# Side-chain replacements in a minibinder for steroid delta-isomerase

The target was steroid delta-isomerase: MLRPEGVVPGSTDDSSASSETTFPVHKQLEAYNARDIEAFMQWWAEDCEYYAFPSTLLAKGAAEVRARHVSRFDEPNLFGRLIARSVVDNVVVDHEVVTRTFAEGEGEVDVLAIYEVQHGKIVKAWFKMGTPRLTCEGD

The starting binder was: SAAEKFRDLVNNVKELLIDIIDQQKVKRDENGKGDEPLAQEAFRRVIKVIKKSGVSEEQIQEAYQFSADYLAANDPELYEIFMEVLGE

Co-folded model of the target and the binder:
Amino acid sequence: MLRPEGVVPGSTDDSSASSETTFPVHKQLEAYNARDIEAFMQWWAEDCEYYAFPSTLLAKGAAEVRARHVSRFDEPNLFGRLIARSVVDNVVVDHEVVTRTFAEGEGEVDVLAIYEVQHGKIVKAWFKMGTPRLTCEGD
Amino acid sequence: SAAEKFRDLVNNVKELLIDIIDQQKVKRDENGKGDEPLAQEAFRRVIKVIKKSGVSEEQIQEAYQFSADYLAANDPELYEIFMEVLGE
């Protein structure tokens, strides 16, 4: 019988894509949502690069990526909800809605997160942040 | 505790400063220069967060000093803007 994981190439859930490519991104999101900095950082390459889309370097190397997330993980409502995932070769594109605490209050923002994966680790990432939406009720 | 409240304030302020630095890096990359009015308004919000935090006056001044030190190390142009806003 046909392959159980995918008979329609090119779908948004293309199981023919390497699980080695999506696994670091998935585990990294789980750690982010658990606000577990040690688990989060194991999925980033030591010499990784972290960009605002399309080309603005925001952090270079795992130490700088870590530093950006230590205080972020103190936000009690921090959560990235995965909306959709696409994979092309060693690149994963996640559309997430992320809950954040902004200066103006609690809110959420749509994010396109683009990850380049090599050897089971994220080596580069680009983030396109949408316009935040403040919620009238905290949490 | 008072020490825990202050630590939480500094962590919150650090997140706000990182967001401002990121925003201004993007503006410089896109436009060749930062957006000073936007930075000024963002820093006024940071100062308000510090003043409304409920920490002691000494701790308020320590949070200002932390902010200045962080900006001086990470974005000297924004450091100058912050110091101007703080002196308003």
């Amino acid at each position: 019988m046909l392959r159980p994981e995918g008979v329609v190439p090119g779908s948004t859930d293309d199981s023919s894509a390497s699980s080695e490519t999506t696994f670091p991104v998935h585990k990294q999101l789980e750690a982010y949502n658990a606000r577990d900095i040690e688990a989060f950082m194991q999925w980033w390459a030591e010499d990784c690069e972290y960009y605002a889309f399309p080309s603005t370097l925001l952090a270079k190397g795992a130490a700088e990526v870590r530093a950006r997330h230590v205080s972020r993980f103190d936000e009690p409502n921090l959560f990235g909800r995965l909306i959709a995932r696409s994979v092309v070769d060693n690149v994963v594109v996640d559309h997430e809605v992320v809950t954040r605490t902004f200066a103006e209050g609690e809110g959420e923002v749509d994010v396109l997160a683009i990850y380049e994966v090599q050897h089971g680790k994220i080596v580069k990432a680009w983030f396109k942040m949408g316009t935040p939406r403040l919620t009238c009720e905290g949490d | 505790s008072a020490a825990e409240k202050f630590r939480d304030l500094v962590n919150n302020v650090k997140e706000l400063l990182i967001d401002i630095i990121d925003q201004q890096k993007v503006k410089r990359d896109e436009n060749g220069k930062g957006d000073e009015p936007l930075a000024q308004e963002a820093f006024r919000r940071v100062i308000k967060v510090i003043k409304k935090s409920g920490v002691s006056e000494e701790q308020i001044q320590e949070a200002y000093q932390f902010s200045a030190d962080y900006l001086a190390a990470n974005d000297p142009e924004l450091y100058e803007i912050f110091m101007e806003v703080l002196g308003e």

All structures and effects on binding described here are computed estimates, presumably reasonable ones, and none was measured.

## Step 1: p.Asp8Arg

Asp8, in the binder's first helix, had no lasting contact with the target. With arginine in its place, the design was predicted to bind far better, and the replacement was kept. Arg8 only grazed target Asp74, while its neighbour in the binder, Arg7, gained a salt bridge to that residue. The benefit probably came less from any single contact than from exchanging a negative charge for a positive one near a target carboxylate.

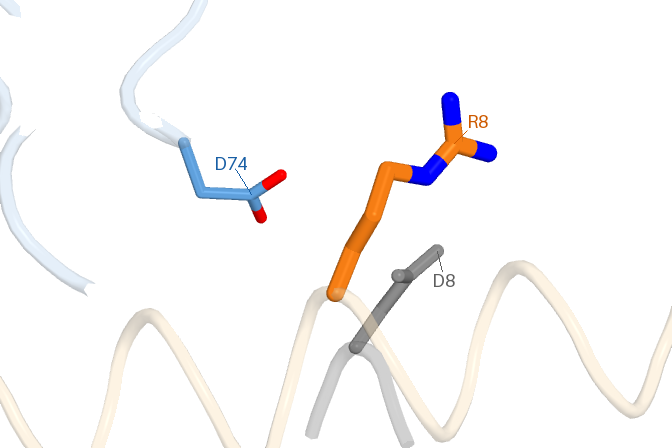
The p.Asp8Arg replacement beside target Asp74, with the old side chain in gray, the new one in orange and the target in blue. Each close-up shows one of several predicted models, with close polar atoms joined by dashes; a bond that most other predictions lack is treated as absent in the text.

## Step 2: p.Asp22Gln

Further along the first helix, Asp22 rested against target Leu58 and formed a salt bridge with target Arg68. Its replacement by glutamine came out far behind the best design so far in the prediction and was dropped. The variant could not be placed reliably on the target. Glutamine is neutral and longer than aspartate, so it probably lost both the charge pairing and the fit.

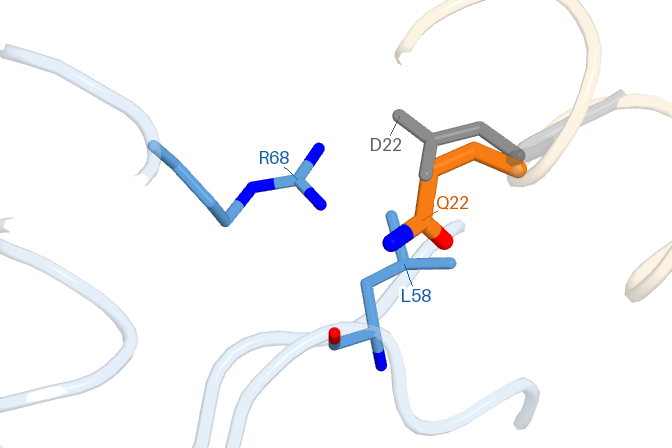
The p.Asp22Gln variant laid onto the earlier design's pose, with target Leu58 and Arg68.

## Step 3: p.Arg45Tyr

Tyrosine replaced Arg45, a residue of the binder's second helix that lay against target Ala103 and Glu104 and formed a salt bridge with the latter. The modelled interface deteriorated sharply, and arginine stayed.

Tyr45 still touched Glu104 and hydrogen-bonded to it, but contacts shifted along the first helix. Binder Asn11 left target Asp74 for the backbone of Ser71, binder Leu16 lost target Ala103, and binder Lys25 settled against target Leu58. This suggests that the rigid ring nudged the whole binder into a poorer position.

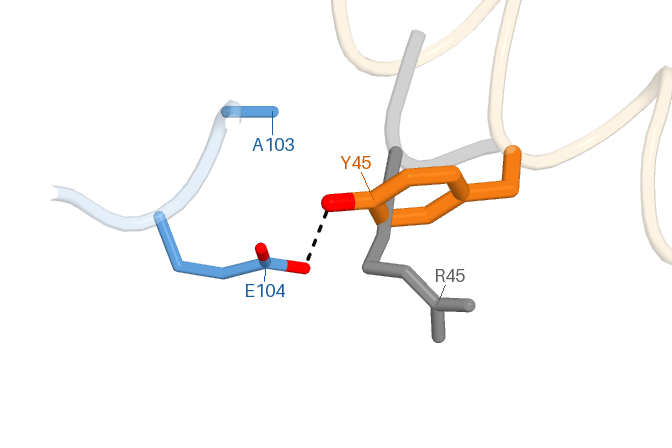
The p.Arg45Tyr replacement with target Ala103 and Glu104.

## Step 4: p.Leu16Pro

Leu16, in the middle of the binder's first helix, leaned on target Phe102 and Ala103. A variant with proline here was predicted to bind worse and was set aside. Pro16 reached only Ala103, and the salt bridge from binder Arg7 to target Asp74 disappeared. Proline offers less nonpolar reach and cannot donate a helical backbone hydrogen bond, and either shortcoming may have contributed.

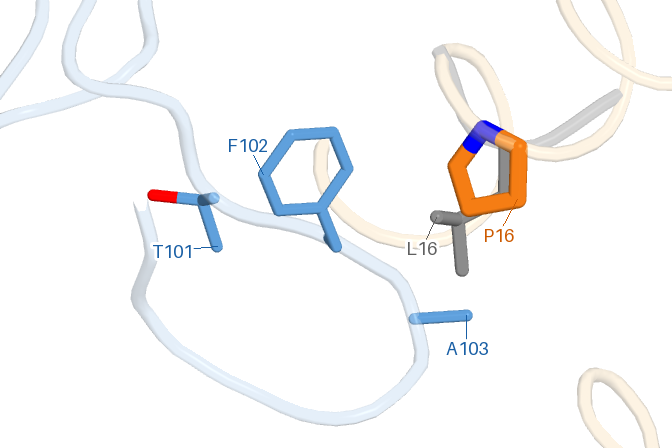
The p.Leu16Pro replacement with target Thr101, Phe102 and Ala103.

## Step 5: p.Leu16Phe

The same leucine, in contact with target Phe102 and Ala103, was next replaced by phenylalanine. This variant came out ahead in the prediction and became the best design so far. Phe16 kept both contacts and extended to target Thr101. The broad ring probably covered the end of this target strand more fully than leucine had.

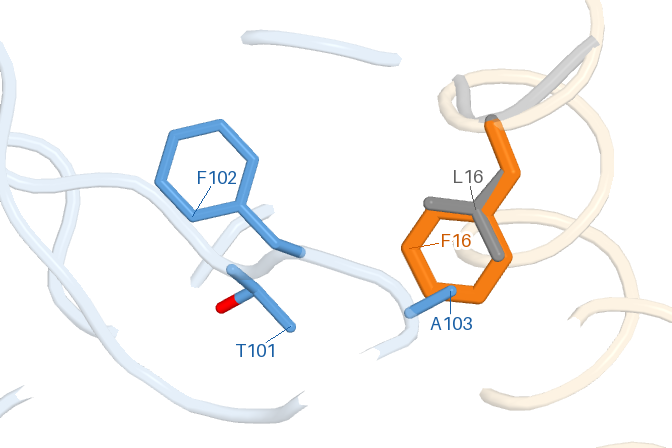
The p.Leu16Phe replacement with target Thr101, Phe102 and Ala103.

## Step 6: p.Lys25Tyr

Lys25, late in the binder's first helix, only brushed target Thr56, Leu57 and Leu58. With tyrosine there, the design was predicted to bind far worse, so lysine was retained. No dependable arrangement of the complex emerged, and the faint original contacts do not explain so large a loss. One possibility is that a stiff ring could not fit where a flexible chain had.

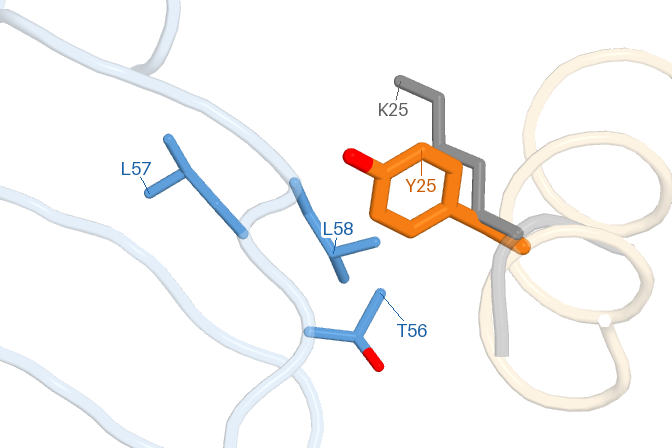
The p.Lys25Tyr variant laid onto the earlier design's pose, with target Thr56, Leu57 and Leu58.

## Step 7: p.Arg45Asn

Binder Arg45, which lay against target Glu104 and paired with its charge, was replaced by asparagine. The prediction was essentially unchanged, and the replacement was not adopted. Asn45 made only glancing contact with target Ala103 and Glu104. The salt bridge therefore seemed dispensable, which pointed to the ring, more than the lost charge, as the trouble with tyrosine.

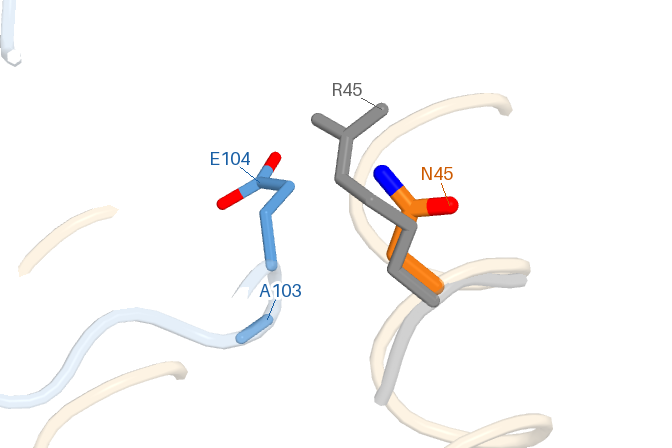
The p.Arg45Asn replacement with target Ala103 and Glu104.

## Step 8: p.Asn12Leu and p.Glu15Asn

Two residues of the binder's first helix changed together, Asn12 to leucine and Glu15 to asparagine. Asn12 had no persistent partner. Glu15 touched target Ser71 and Arg72, hydrogen-bonding to the former and to the backbone of the latter. It also formed salt bridges with target Arg72 and Arg100, but sat near the like charge of target Glu75.

The modelled interface improved, and both replacements were carried forward. Leu12 rested on target Thr101. Asn15 hydrogen-bonded to target Ser71 and Glu75 and to the backbone of Ser71 and Arg72. Nearby, binder Asn11 gained contact with target Ser71, binder Lys14 bonded to the backbone of target Ala67, and binder Ile18 met target Arg68. Binder Arg8 lost a hydrogen bond to the backbone of target Asp74, and binder Asp19 lost a salt bridge to target Arg72.

A short, neutral amide may have relieved repulsion while leucine added nonpolar contact, but neither replacement was tested alone.

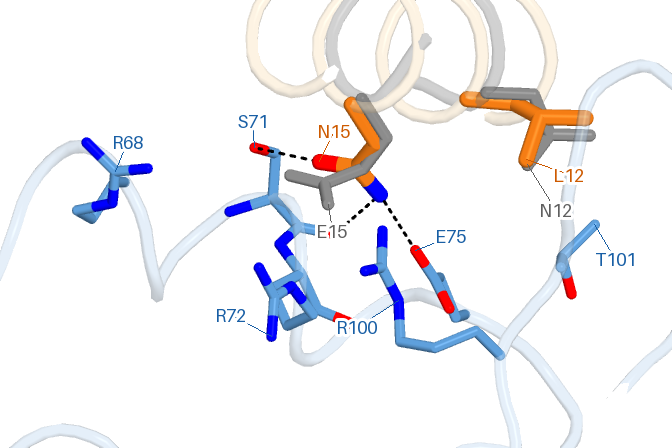
The p.Asn12Leu and p.Glu15Asn replacements with target Arg68, Ser71, Arg72, Glu75, Arg100 and Thr101.

## Step 9: p.Lys25Arg and p.Arg45Glu

Arginine replaced binder Lys25, which skimmed target Thr56 to Leu58, and glutamate replaced binder Arg45, the salt-bridge partner of target Glu104. The pair came out about level with the best design so far in the prediction and was not kept. Arg25 hydrogen-bonded to the backbone of Leu58, while Glu45 still touched Glu104 without the salt bridge. Either both changes mattered little, or a gain at one site offset a loss at the other.

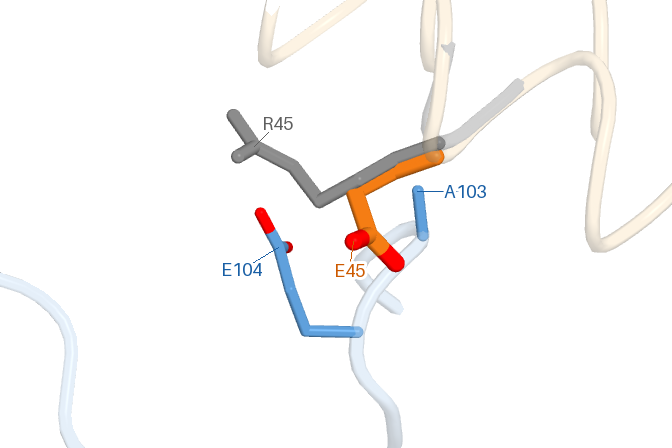
The p.Arg45Glu replacement with target Ala103 and Glu104.

## Step 10: p.Arg7Lys

Arg7, early in the binder's first helix, formed a salt bridge with target Asp74. The lysine variant was predicted to bind about equally well, and arginine remained. Lys7 had no stable contact with the target, which suggests that a positive charge in the vicinity served as well as a direct bridge.

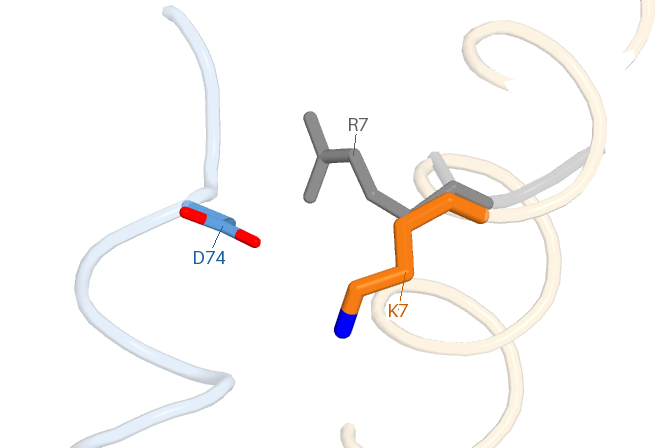
The p.Arg7Lys replacement with target Asp74.

## Step 11: p.Val55Lys

Val55, in a binder loop with no regular target contact, was replaced by lysine. The modelled interface neither improved nor deteriorated appreciably, and valine was retained. Lys55 found no partner either, presumably because the loop lay too far from the target.

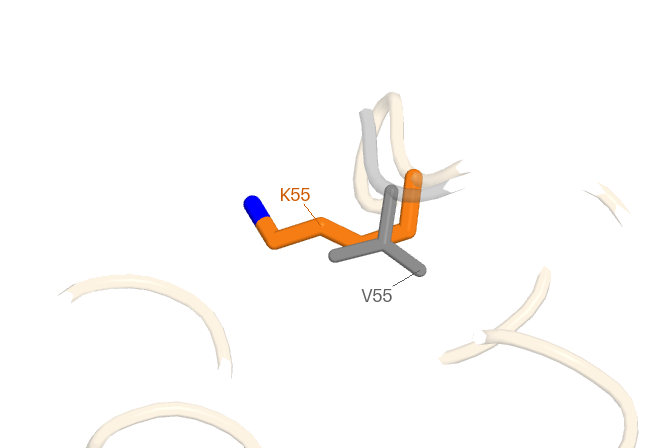
The p.Val55Lys replacement, with no target residue near enough to be drawn.

## Step 12: p.Arg8Leu and p.Asn11Phe

In the binder's first helix, leucine replaced Arg8, which lightly touched target Asp74. Phenylalanine replaced Asn11, which lay against target Ser71 and Asp74 and hydrogen-bonded to the latter. The variant fell far behind in the prediction and was discarded.

Its position on the target was too uncertain for contacts to be assigned. Nonpolar side chains probably made poor neighbours for the Asp74 carboxylate, and the ring may have crowded the site, though the loss could not be attributed to either replacement alone.

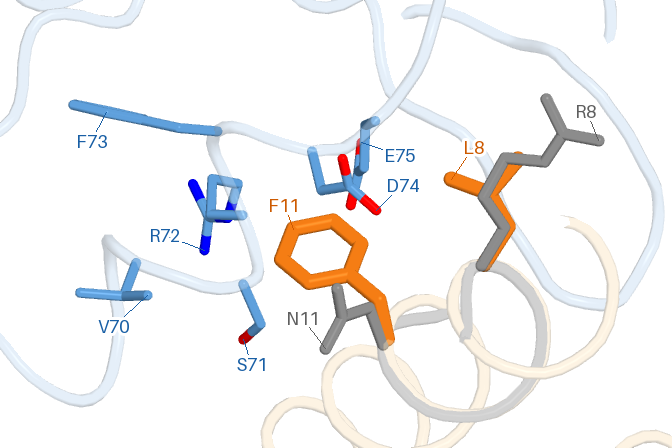
The p.Arg8Leu and p.Asn11Phe variant laid onto the earlier design's pose, with target Val70 through Glu75.

## Step 13: p.Phe16Trp

Binder Phe16, which now rested on target Phe102 and Ala103, was enlarged to tryptophan. Predicted binding stayed much the same, so phenylalanine remained. Trp16 preserved both contacts and added a hydrogen bond to the backbone of target Thr101. The site apparently accepted either aromatic side chain, and the new bond may only have repaid the cost of displacing water.

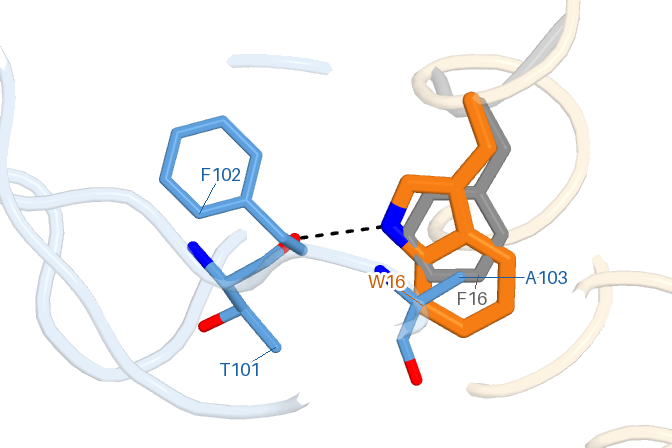
The p.Phe16Trp replacement with target Thr101, Phe102 and Ala103.

## Step 14: p.Arg7Lys and p.Asn15Gln

Lysine again replaced binder Arg7, the partner of target Asp74, while glutamine replaced binder Asn15, which hydrogen-bonded to target Ser71, Arg72 and Glu75. The modelled interface deteriorated, and neither replacement was kept.

Lys7 made no lasting contact. Gln15 still bonded to Ser71 and the backbone of Arg72, and lay against Arg72, but lost the bonds to Glu75 and the Ser71 backbone. Binder Asn11 and Lys14 also let go of target Ser71 and Ala67, respectively. Since p.Arg7Lys alone had been neutral, glutamine was the likelier cause, its extra methylene perhaps holding the helix away from the target.

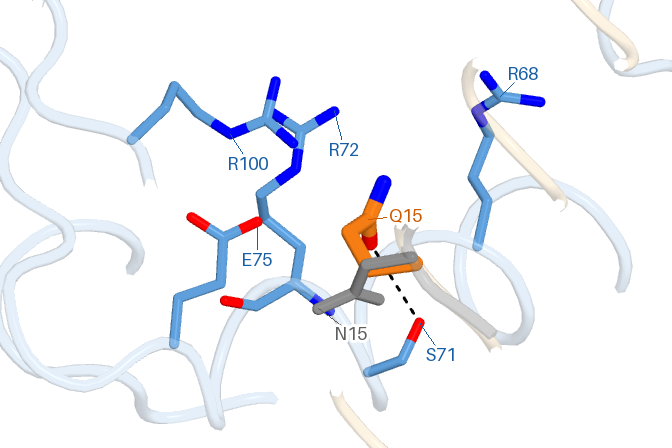
The p.Asn15Gln replacement with target Arg68, Ser71, Arg72, Glu75 and Arg100.

## Step 15: p.Arg8Lys

Binder Arg8, at the fringe of target Asp74, was replaced by lysine. The two designs were predicted to bind about equally, and arginine stayed. Lys8 touched Asp74 just as lightly, consistent with charge mattering more than shape at this position.

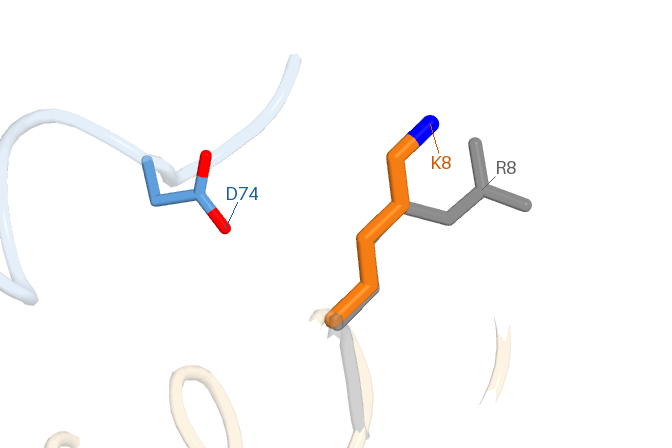
The p.Arg8Lys replacement with target Asp74.

## Step 16: p.Arg45Ala

Binder Arg45, still paired with target Glu104, was cut back to alanine. The variant drew roughly level in the prediction and was not taken forward. Ala45 scarcely reached target Ala103 and Glu104, strengthening the inference that the long, charged side chain contributed little.

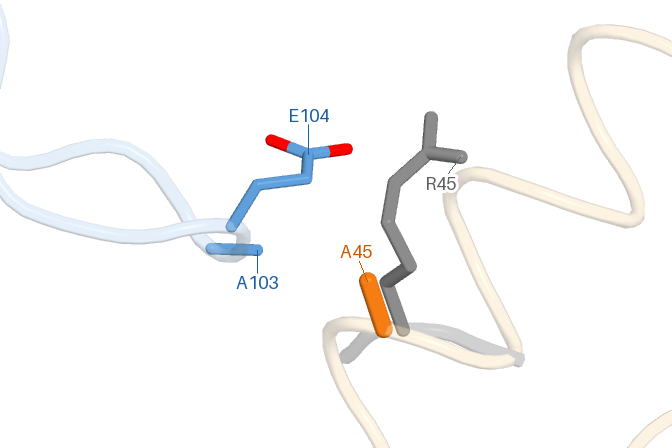
The p.Arg45Ala replacement with target Ala103 and Glu104.

## Step 17: p.Ala2Pro and p.Ser53Gly

Proline replaced Ala2 at the start of the binder's first helix, and glycine replaced Ser53 in a binder loop. Neither original residue had a settled contact with the target. The prediction hardly moved, and the best design so far stood. The new residues made no sustained contact either, and helix starts and loops generally tolerate proline and glycine, respectively.

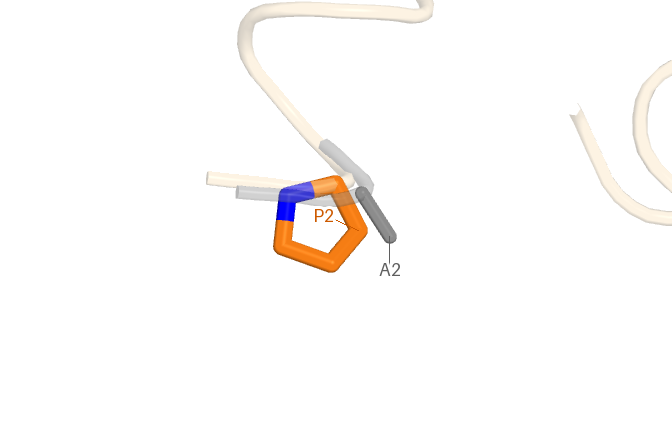
The p.Ala2Pro replacement, with no target residue near enough to be drawn.

## The resulting design

The best design overall carried p.Asp8Arg, p.Asn12Leu, p.Glu15Asn and p.Leu16Phe. It was predicted to bind far better than the starting binder, and its interface was modelled with confidence.

Its sequence was: SAAEKFRRLVNLVKNFLIDIIDQQKVKRDENGKGDEPLAQEAFRRVIKVIKKSGVSEEQIQEAYQFSADYLAANDPELYEIFMEVLGE

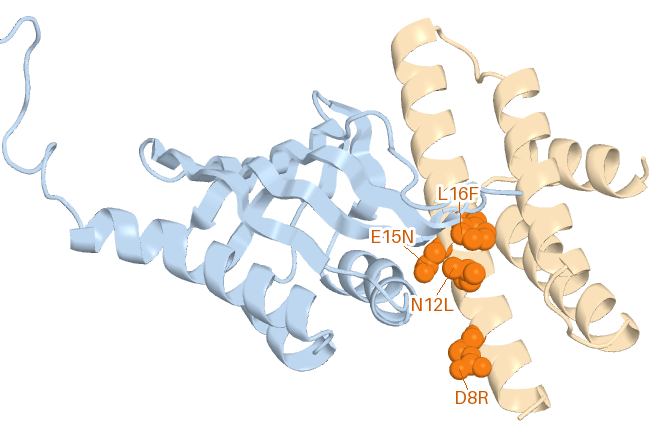
The whole final complex, with the target in pale blue, the binder in pale orange and the side chains that differ from the start as orange spheres.

## What the target wants from a binder

The binder's first helix carried most of the modelled interface. Near target Asp74, the predictions favored arginine or lysine at binder position 8 and accepted either at position 7, with Asn11 supplying a hydrogen bond. In the middle of the helix, they favored leucine at 12, against target Thr101, together with a short, neutral asparagine at 15, among target Ser71, Arg72 and Glu75. Position 16 did best with an aromatic ring over target Phe102 and Ala103.

Further along, the predictions strongly favored aspartate over glutamine at binder position 22, opposite target Arg68. Binder Asp19 paired with target Arg100, and binder Val26 and Asp29 met target Thr56, but these residues, like Lys14, Ile18 and Val49, were never varied. In the second helix, position 45 did not appear to need its salt bridge.

The predictions disfavored aspartate at binder position 8, proline at 16, tyrosine at 25 or 45, the nonpolar pair of Leu8 and Phe11, and probably the longer glutamine at 15. Overall, they favored complementary charges flanking a closely fitted centre, with small or flexible side chains at the margins.